# Designing a nanobody against a Rothia Lrp/AsnC family transcriptional regulator

Target sequence: MPHLTSAENQLLTALRKNARATVSSLATQLGVTRATITHMMSRLESRGIILGYTVRVSDEEINKSMRAVAMLEVDNHATRYAVQQLRLMPEVEEIHTTNGVWDLVAHIRCSSLSDFDAVLQKIAAVKGISNSQTSILLTQVGP

Starting nanobody, numbered sequentially along its chain: EVQLVESGGGLVQAGGSLRLSCVASGINLKNDLLAWYRQPPGNERDWVATILLDEKEYADSVKGRFTVSRDNAKNTLYLQMNSLEPEDTATYYCWDATRLIWGQGTLVTVSS

Backbone model:
């Protein structure tokens, strides 16, 4: 994996805080030219370091959805296959390997109880997944 | 060691009622996502009802006739089935979606 320069890291940090920051403001903030900012952004995008831009929207403002975290135990040598199958499921937003008893952590988002149950049925059908505990994120109690 | 055991199935005439129970051992059902499924003879398993806390959802084919509930003190999931029809004939399964555990099923036969 190629190393990011200090300037590239600073640019990414600034964009994480404000993805709508102007090229001019980024140039001032980082102490470089606007041309340098434009070049850096283009290269980070073309190299697949910047994967895209998105918005965060309140679930209560747009639609309600259910979120959950599934802890999965996977048989030896089955992790790659399990991850491939999980990535085919649009309800699975993120997958991480983890340490301890569990092997994978999957973040799930669904719009109804029946949709949620259906995705857990699909997960149960994946060969090599031997155990699971899914925690549904109920009431948000902090920001 | 962890088990879901369904009971309450049997033969009933159309228009009758049954209550199915699913008792869990080795785990606590409190706050789990739980569901009932049924498998008619020669067919695939069909979703019937799901419960999470006080939220309940039902398949269109059973809405108004079936009620899912949970008794945390008895660690038991229930399915109250009213106005039974011959099309409700199936093996009924308890499903703990949180833990990916199936029960062994209980047969319900509805005669005309």
């Amino acid at each position: 994996m190629p190393h990011l320069t200090s300037a590239e890291n600073q640019l990414l940090t600034a964009l994480r805080k404000n993805a709508r920051a102007t090229v001019s403001s980024l140039a001032t903030q980082l102490g470089v030219t606007r041309a340098t900012i434009t070049h850096m952004m283009s290269r980070l995008e073309s190299r697949g370091i910047i994967l895209g831009y998105t918005v965060r929207v309140s679930d209560e403002e747009i639609n309600k959805s259910m979120r959950a975290v599934a802890m999965l135990e996977v048989d030896n040598h089955a992790t790659r296959y399990a991850v491939q199958q999980l990535r085919l499921m649009p309800e699975v937003e993120e997958i991480h390997t983890t340490n301890g008893v569990w092997d994978l952590v999957a973040h799930i988002r669904c719009s109804s109880l029946s949709d949620f149950d259906a995705v857990l049925q699909k997960i149960a059908a994946v060969k090599g997944i031997s155990n699971s505990q899914t925690s549904i994120l109920l009431t948000q109690v902090g920001p | 060691e962890v088990q879901l055991v369904e009971s309450g199935g049997g033969l009933v005439q159309a228009g009758g009622s049954l209550r199915l129970s699913c008792v869990a051992s080795g785990i606590n059902l409190k706050n789990d996502l739980l569901a009932w499924y049924r498998q008619p003879p020669g067919n695939e398993r069909d979703w019937v009802a799901t419960i999470l806390l006080d939220e309940k959802e039902y398949a269109d084919s059973v809405k108004g006739r079936f009620t899912v509930s949970r008794d945390n003190a008895k660690n038991t999931l229930y399915l109250q089935m009213n106005s039974l029809e011959p099309e409700d004939t199936a093996t009924y399964y308890c499903w703990d979606a949180t833990r990916l555990i199936w029960g062994q099923g209980t047969l319900v036969t509805v005669s005309s």

None of these binders has been made or assayed; all structures and binding outcomes are predictions.

## CDR1 and CDR2 around the target's Leu113

In the starting design, the first incumbent, binder Glu57 rests against the target's Leu113 and hydrogen-bonds to Ser114 and the backbone of both residues. What does E57W do?

Result: The modelled interaction gets weaker. No reliable pose emerges, but bulky tryptophan may fit this polar spot poorly.

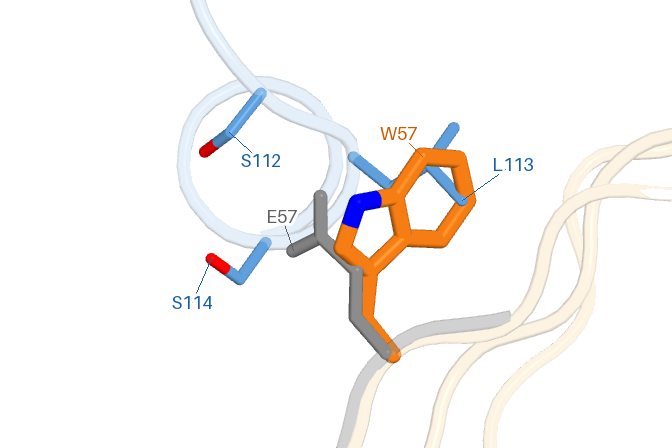
E57W overlaid on the incumbent's pose, with the old side chain gray, the new one orange, and target Ser112, Leu113 and Ser114 blue. The close-ups each come from a single predicted structure, whose polar contacts are dashed; a bond that most other predictions lack is treated as absent in the text.

Binder Leu33 touches target Phe116 and Ile136, while binder Leu52 touches target Leu113 and Ile136. How does a design with L33T and L52F fare?

Result: It performs about the same in silico, and the incumbent stays. Its pose is uncertain, and the changes could be neutral or could offset each other.

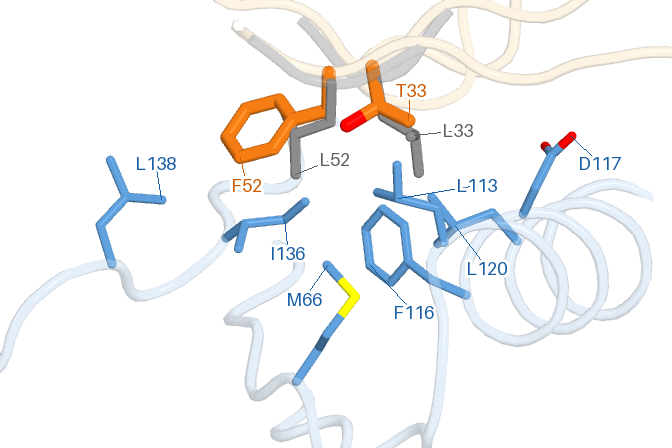
L33T and L52F beside target Leu113, Phe116 and Ile136.

Binder Glu55 only grazes target Leu113. What follows when E55Q removes its charge?

Result: Predicted affinity is essentially unchanged, and the change is not kept. The new contacts are uncertain, but this peripheral charge seems to matter little.

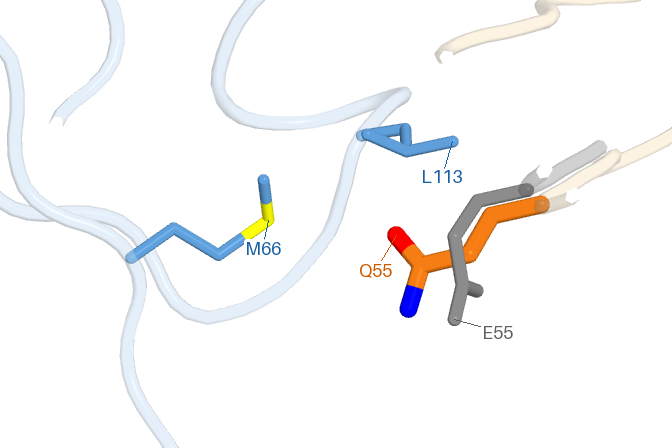
E55Q near target Met66 and Leu113.

What happens when L33P replaces the binder leucine lying against target Phe116 and Ile136?

Result: The design underperforms in silico. There is no dependable structure to inspect, though proline lacks a backbone NH and may distort the local fold.

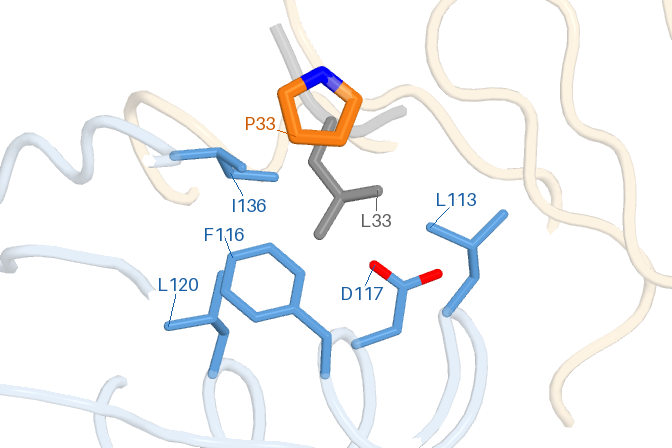
L33P with target Phe116, Asp117 and Ile136.

Binder Thr50 contacts target Leu113, and binder Leu52 spans target Leu113 and Ile136. What is the effect of T50E with L52I?

Result: The pair is expected to reduce affinity. The pose is unresolved; nearby target Asp117 might repel the glutamate, but isoleucine's different branching could also contribute.

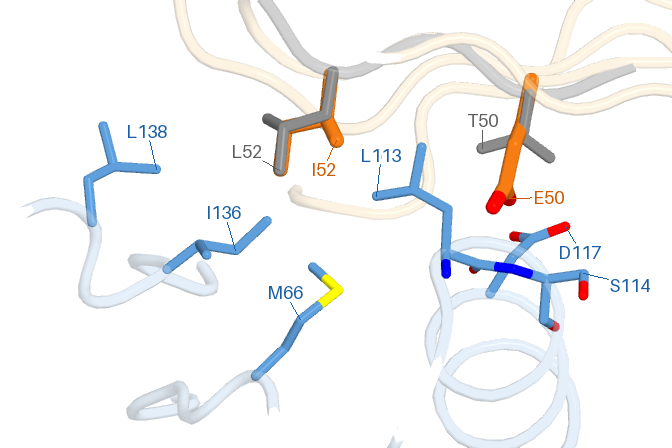
T50E and L52I overlaid on the incumbent's pose, near target Leu113, Asp117 and Ile136.

E57H replaces the binder glutamate that hydrogen-bonds to target Ser114 and the Leu113 backbone. How does histidine compare?

Result: The modelled interaction holds about level, so Glu57 stays. Histidine cannot be placed with confidence, but being smaller and more polar than tryptophan may make it tolerable.

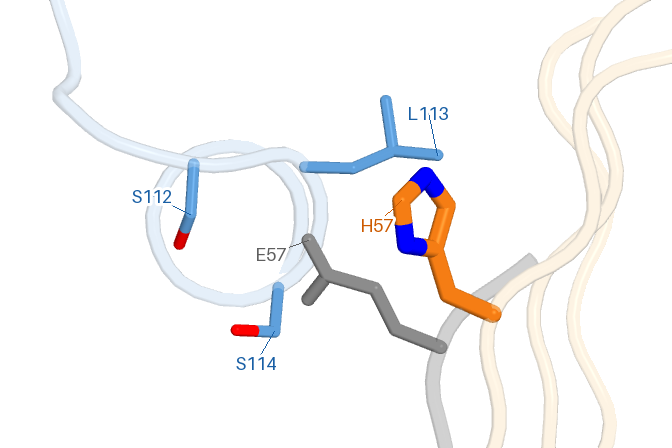
E57H beside target Ser112, Leu113 and Ser114.

## The hydrophobic surface from target Leu120 to Leu138

In the binder's CDR3, Leu100 sits against target Leu120, Ala124 and Ser132. What does L100F bring?

Result: The modelled interaction gets stronger, and this design becomes the incumbent. Phe100 keeps those partners and adds target Leu72, Ile123 and Asn131, while binder Thr98 picks up target Ile136. The larger ring probably fills a mostly hydrophobic pocket between helix and strands more completely.

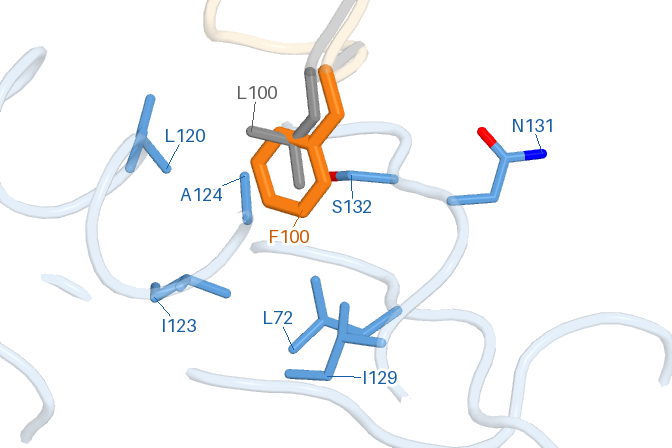
L100F among target Leu72, Leu120, Ile123 and Ala124.

Binder Asn31 leans on target Leu138, and binder Leu52 on target Leu113 and Ile136. How do N31S and L52S fare together?

Result: They are expected to reduce affinity sharply. No trustworthy pose is available, but small polar serines would plausibly leave this hydrophobic patch uncovered. Neither change can be blamed alone.

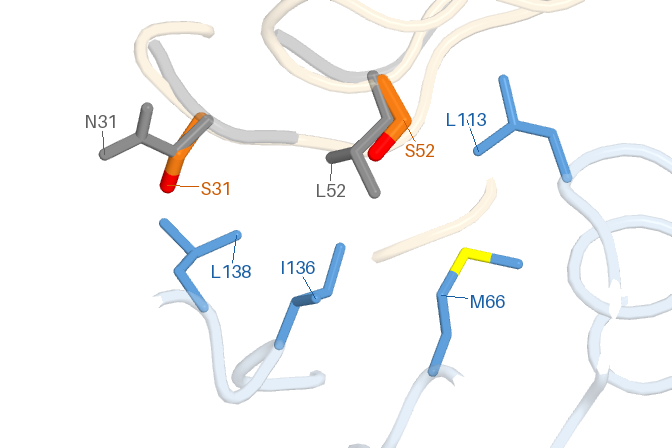
N31S and L52S overlaid on the incumbent's pose, near target Leu113, Ile136 and Leu138.

## Around the target's Asp117 and Ile136

Binder Thr50 touches only target Leu113. What happens with the long, positively charged side chain of T50R?

Result: The design outperforms the incumbent in silico and replaces it. Arg50 lies against target Leu113 and Ser114 and forms a salt bridge with Asp117. That pairing apparently outweighs losses elsewhere: binder Tyr37 and Trp47 stop packing against target Asp117 and Ser114, respectively, and binder Glu57 loses its hydrogen bond to the target's Leu113 backbone.

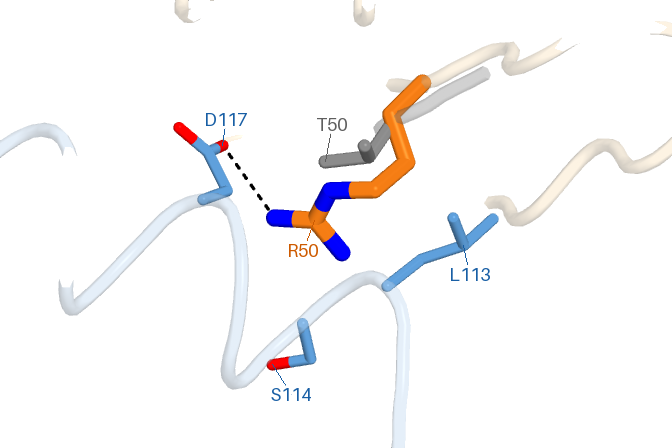
T50R with target Leu113, Ser114 and Asp117.

The incumbent now carries L100F and T50R. How does it respond when L52W enlarges the binder side chain facing target Leu113 and Ile136?

Result: The modelled interaction weakens. Trp52 additionally reaches target Met66 and Leu138, but binder Leu53 loses its own contact with Leu138. Tryptophan may be large enough to crowd its neighbour.

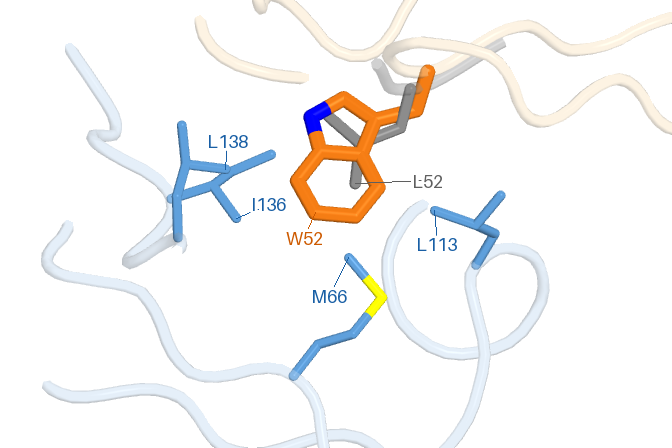
L52W among target Met66, Leu113, Ile136 and Leu138.

Binder Glu55 skims target Leu113, and binder Glu57 rests against it. What if E55I and E57L make both hydrophobic?

Result: The design underperforms badly in silico. With no reliable pose, contacts cannot explain why. Earlier polar replacements at these positions are tolerated, so this edge may prefer side chains that interact well with water.

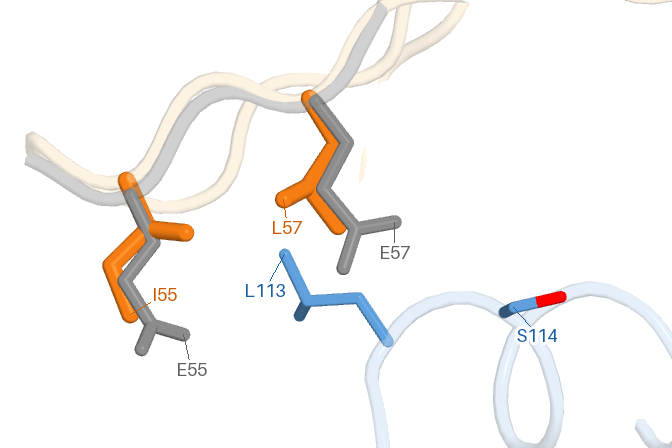
E55I and E57L overlaid on the incumbent's pose, beside target Leu113 and Ser114.

Binder Trp95 hydrogen-bonds to target Asp117 and lies against Gln121, whereas binder Glu55 hardly reaches target Leu113. What comes of E55D with W95E?

Result: The modelled interaction gets much weaker. Asp55 remains peripheral, but Glu95 puts a negative charge near target Asp117. Binder Thr98 gains target Phe116, while binder Leu53, Ala97 and Phe100 lose target Leu138, Leu120 and Leu72, respectively. Repulsion and the missing tryptophan ring are likely causes, although W95E is not tested alone.

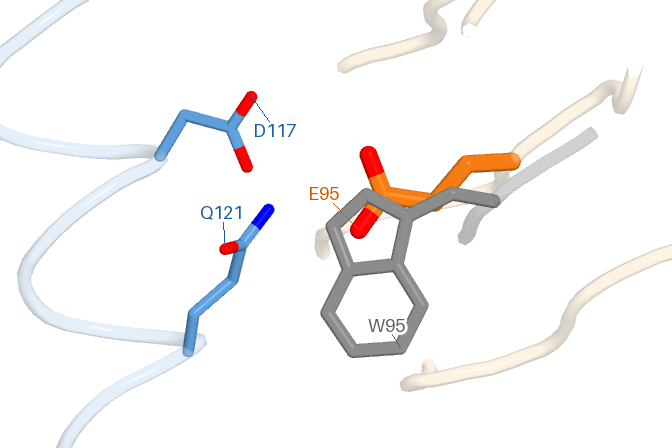
W95E beside target Asp117 and Gln121.

Binder Leu52 still meets target Leu113 and Ile136, and binder Arg99 brushes target Asn131, Ser132 and Gln133. What do L52F and R99K do together?

Result: The pair is expected to enhance affinity, and both changes enter the incumbent. Phe52 adds target Leu138 without displacing binder Leu53, while Lys99 stays as marginal as arginine. Broader hydrophobic coverage is a plausible reason, but this design cannot separate the two contributions.

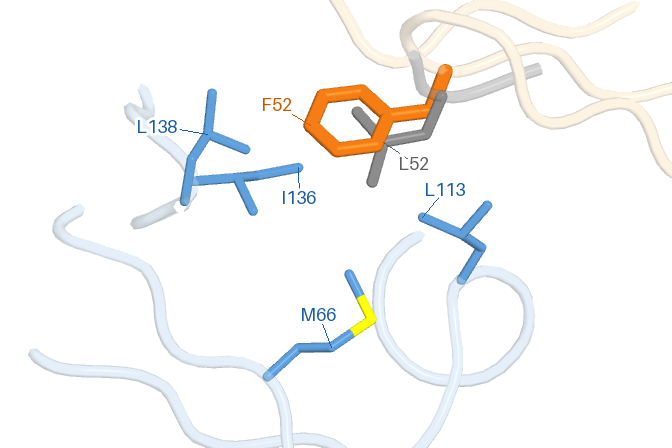
L52F with target Met66, Leu113, Ile136 and Leu138.

Binder Arg50 runs along target Leu113, Ser114 and Asp117, forming a salt bridge with the aspartate. How does R50H compare?

Result: It underperforms in silico. His50 keeps those neighbours but offers Asp117 a hydrogen bond instead. Binder Asn31, Leu33 and Phe52 gain contacts, while Ala97, Thr98 and Phe100 in CDR3 lose some. Histidine, shorter and usually neutral, probably complements the aspartate less well.

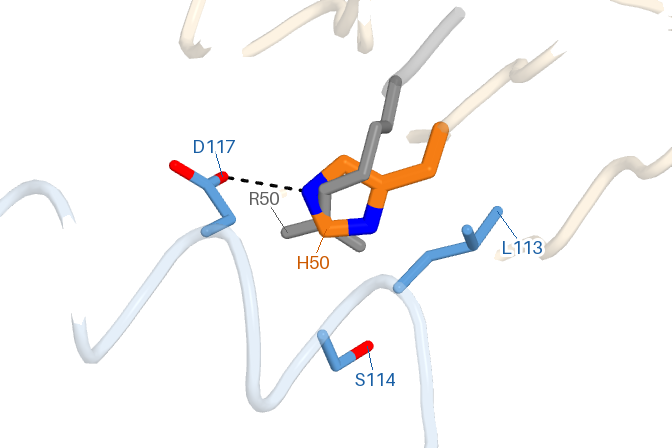
R50H near target Leu113, Ser114 and Asp117.

## The target's Thr134 strand and the neighbouring helix

Binder Phe52 covers target Leu113, Ile136 and Leu138. Binder Thr98 touches target Thr134, pairs with it backbone to backbone, and makes a backbone hydrogen bond to target Ser132. What is the effect of F52L with T98V?

Result: These changes are expected to reduce affinity greatly. Leu52 trades target Leu138 for Met66, and binder Asn31 picks up Leu138. Val98 keeps the Thr134 pairing and adds target Ile136, but loses the Ser132 bond. Binder Ala97 and Phe100 both leave target Leu120, and Phe100 also leaves target Leu72. Looser CDR3 packing and the missing ring may both contribute.

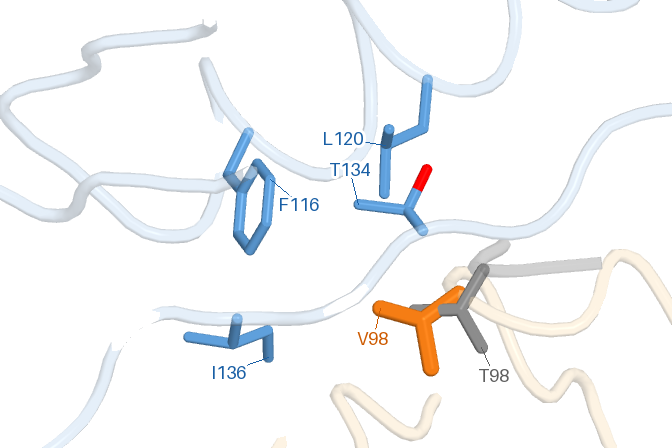
T98V among target Phe116, Leu120, Thr134 and Ile136.

What happens when F52M alone replaces the binder ring lying across target Leu113, Ile136 and Leu138?

Result: The modelled interaction gets weaker. Met52 touches target Met66, Leu113, Phe116 and Ile136 but misses Leu138, and binder Phe100 loses target Ile129. A flat, rigid ring of moderate size seems to suit this patch better than a flexible chain.

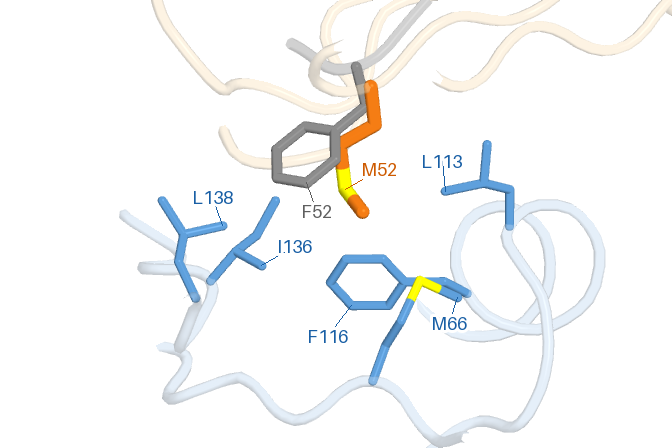
F52M with target Met66, Leu113, Phe116, Ile136 and Leu138.

Binder Arg50 pairs with target Asp117 and contacts Leu113 and Ser114, while binder Lys99 only skirts target Asn131 through Gln133. How do R50Y and K99E fare?

Result: The design underperforms by a wide margin in silico. Tyr50 keeps arginine's neighbours and hydrogen-bonds to target Asp117, and Glu99 bonds to target Gln133. However, the pose shifts: binder Tyr37 and Trp95 lose their hydrogen bonds to target Gln121 and Asp117, respectively, and binder Leu33 leaves Asp117. The new bonds apparently cannot make up for these losses and the missing salt bridge, though either change could drive the shift.

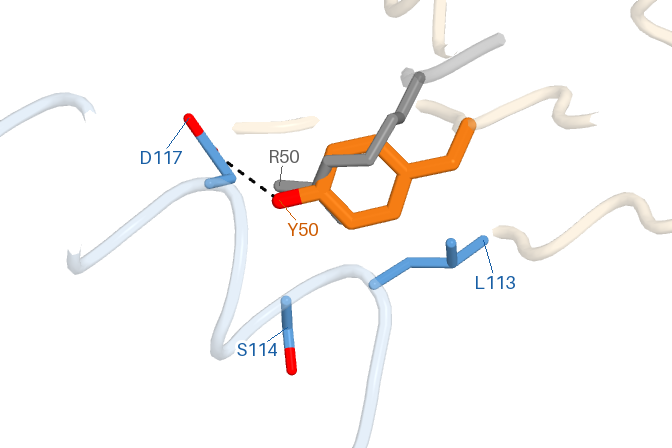
R50Y beside target Leu113, Ser114 and Asp117.

R50T restores the starting threonine in place of the binder arginine that contacts target Leu113, Ser114 and Asp117. What does this do to the incumbent?

Result: The modelled interaction becomes far weaker. Thr50 reaches only Leu113. Binder Tyr37 and Trp47 recover their original packing, while binder Phe100 loses target Ile129. This isolated change shows how much the prediction depends on arginine, most likely through its salt bridge.

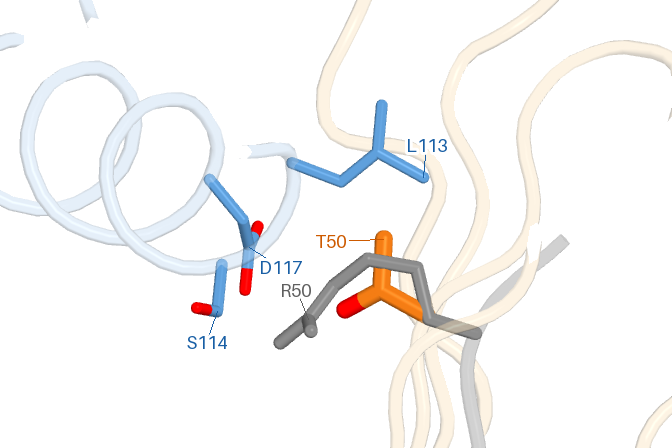
R50T with target Leu113, Ser114 and Asp117.

## The whole interface

The best design carries T50R, L52F, R99K and L100F. It far outperforms the starting nanobody in silico, and its interface is predicted with moderate confidence.

Its sequence: EVQLVESGGGLVQAGGSLRLSCVASGINLKNDLLAWYRQPPGNERDWVARIFLDEKEYADSVKGRFTVSRDNAKNTLYLQMNSLEPEDTATYYCWDATKFIWGQGTLVTVSS

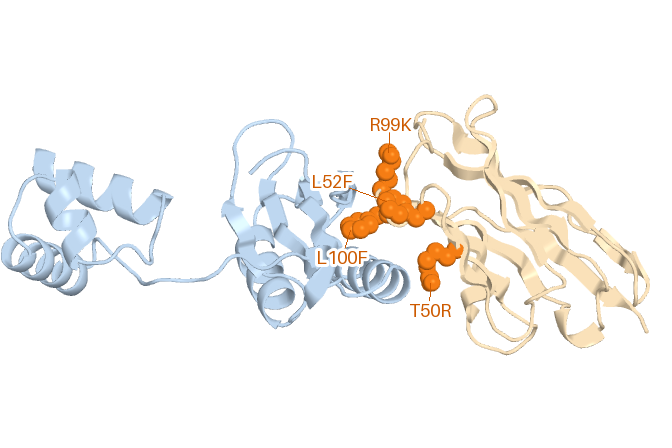
The final complex, with the target pale blue, the binder pale orange, and side chains that differ from the start as orange spheres.

The predictions favor a binder that combines hydrophobic packing with partners for the target's Asp117. Arginine at binder position 50 supplies reach and positive charge, supported by hydrogen bonds from binder Tyr37 and Trp95. Phenylalanine at position 100 suits the pocket lined by target Leu72, Leu120, Ile123 and Ala124. At position 52, phenylalanine appears the best match tried for target Leu113, Ile136 and Leu138. Binder Leu33 covers target Phe116, and binder Thr98 pairs with the target's strand at Thr134.

The predictions disfavor proline at binder position 33, tryptophan at 52 or 57, methionine in place of Phe52, and giving up Arg50. Less certainly, because the evidence comes from paired changes, they also argue against acidic side chains facing target Asp117, serines over the hydrophobic patch, and making both 55 and 57 hydrophobic.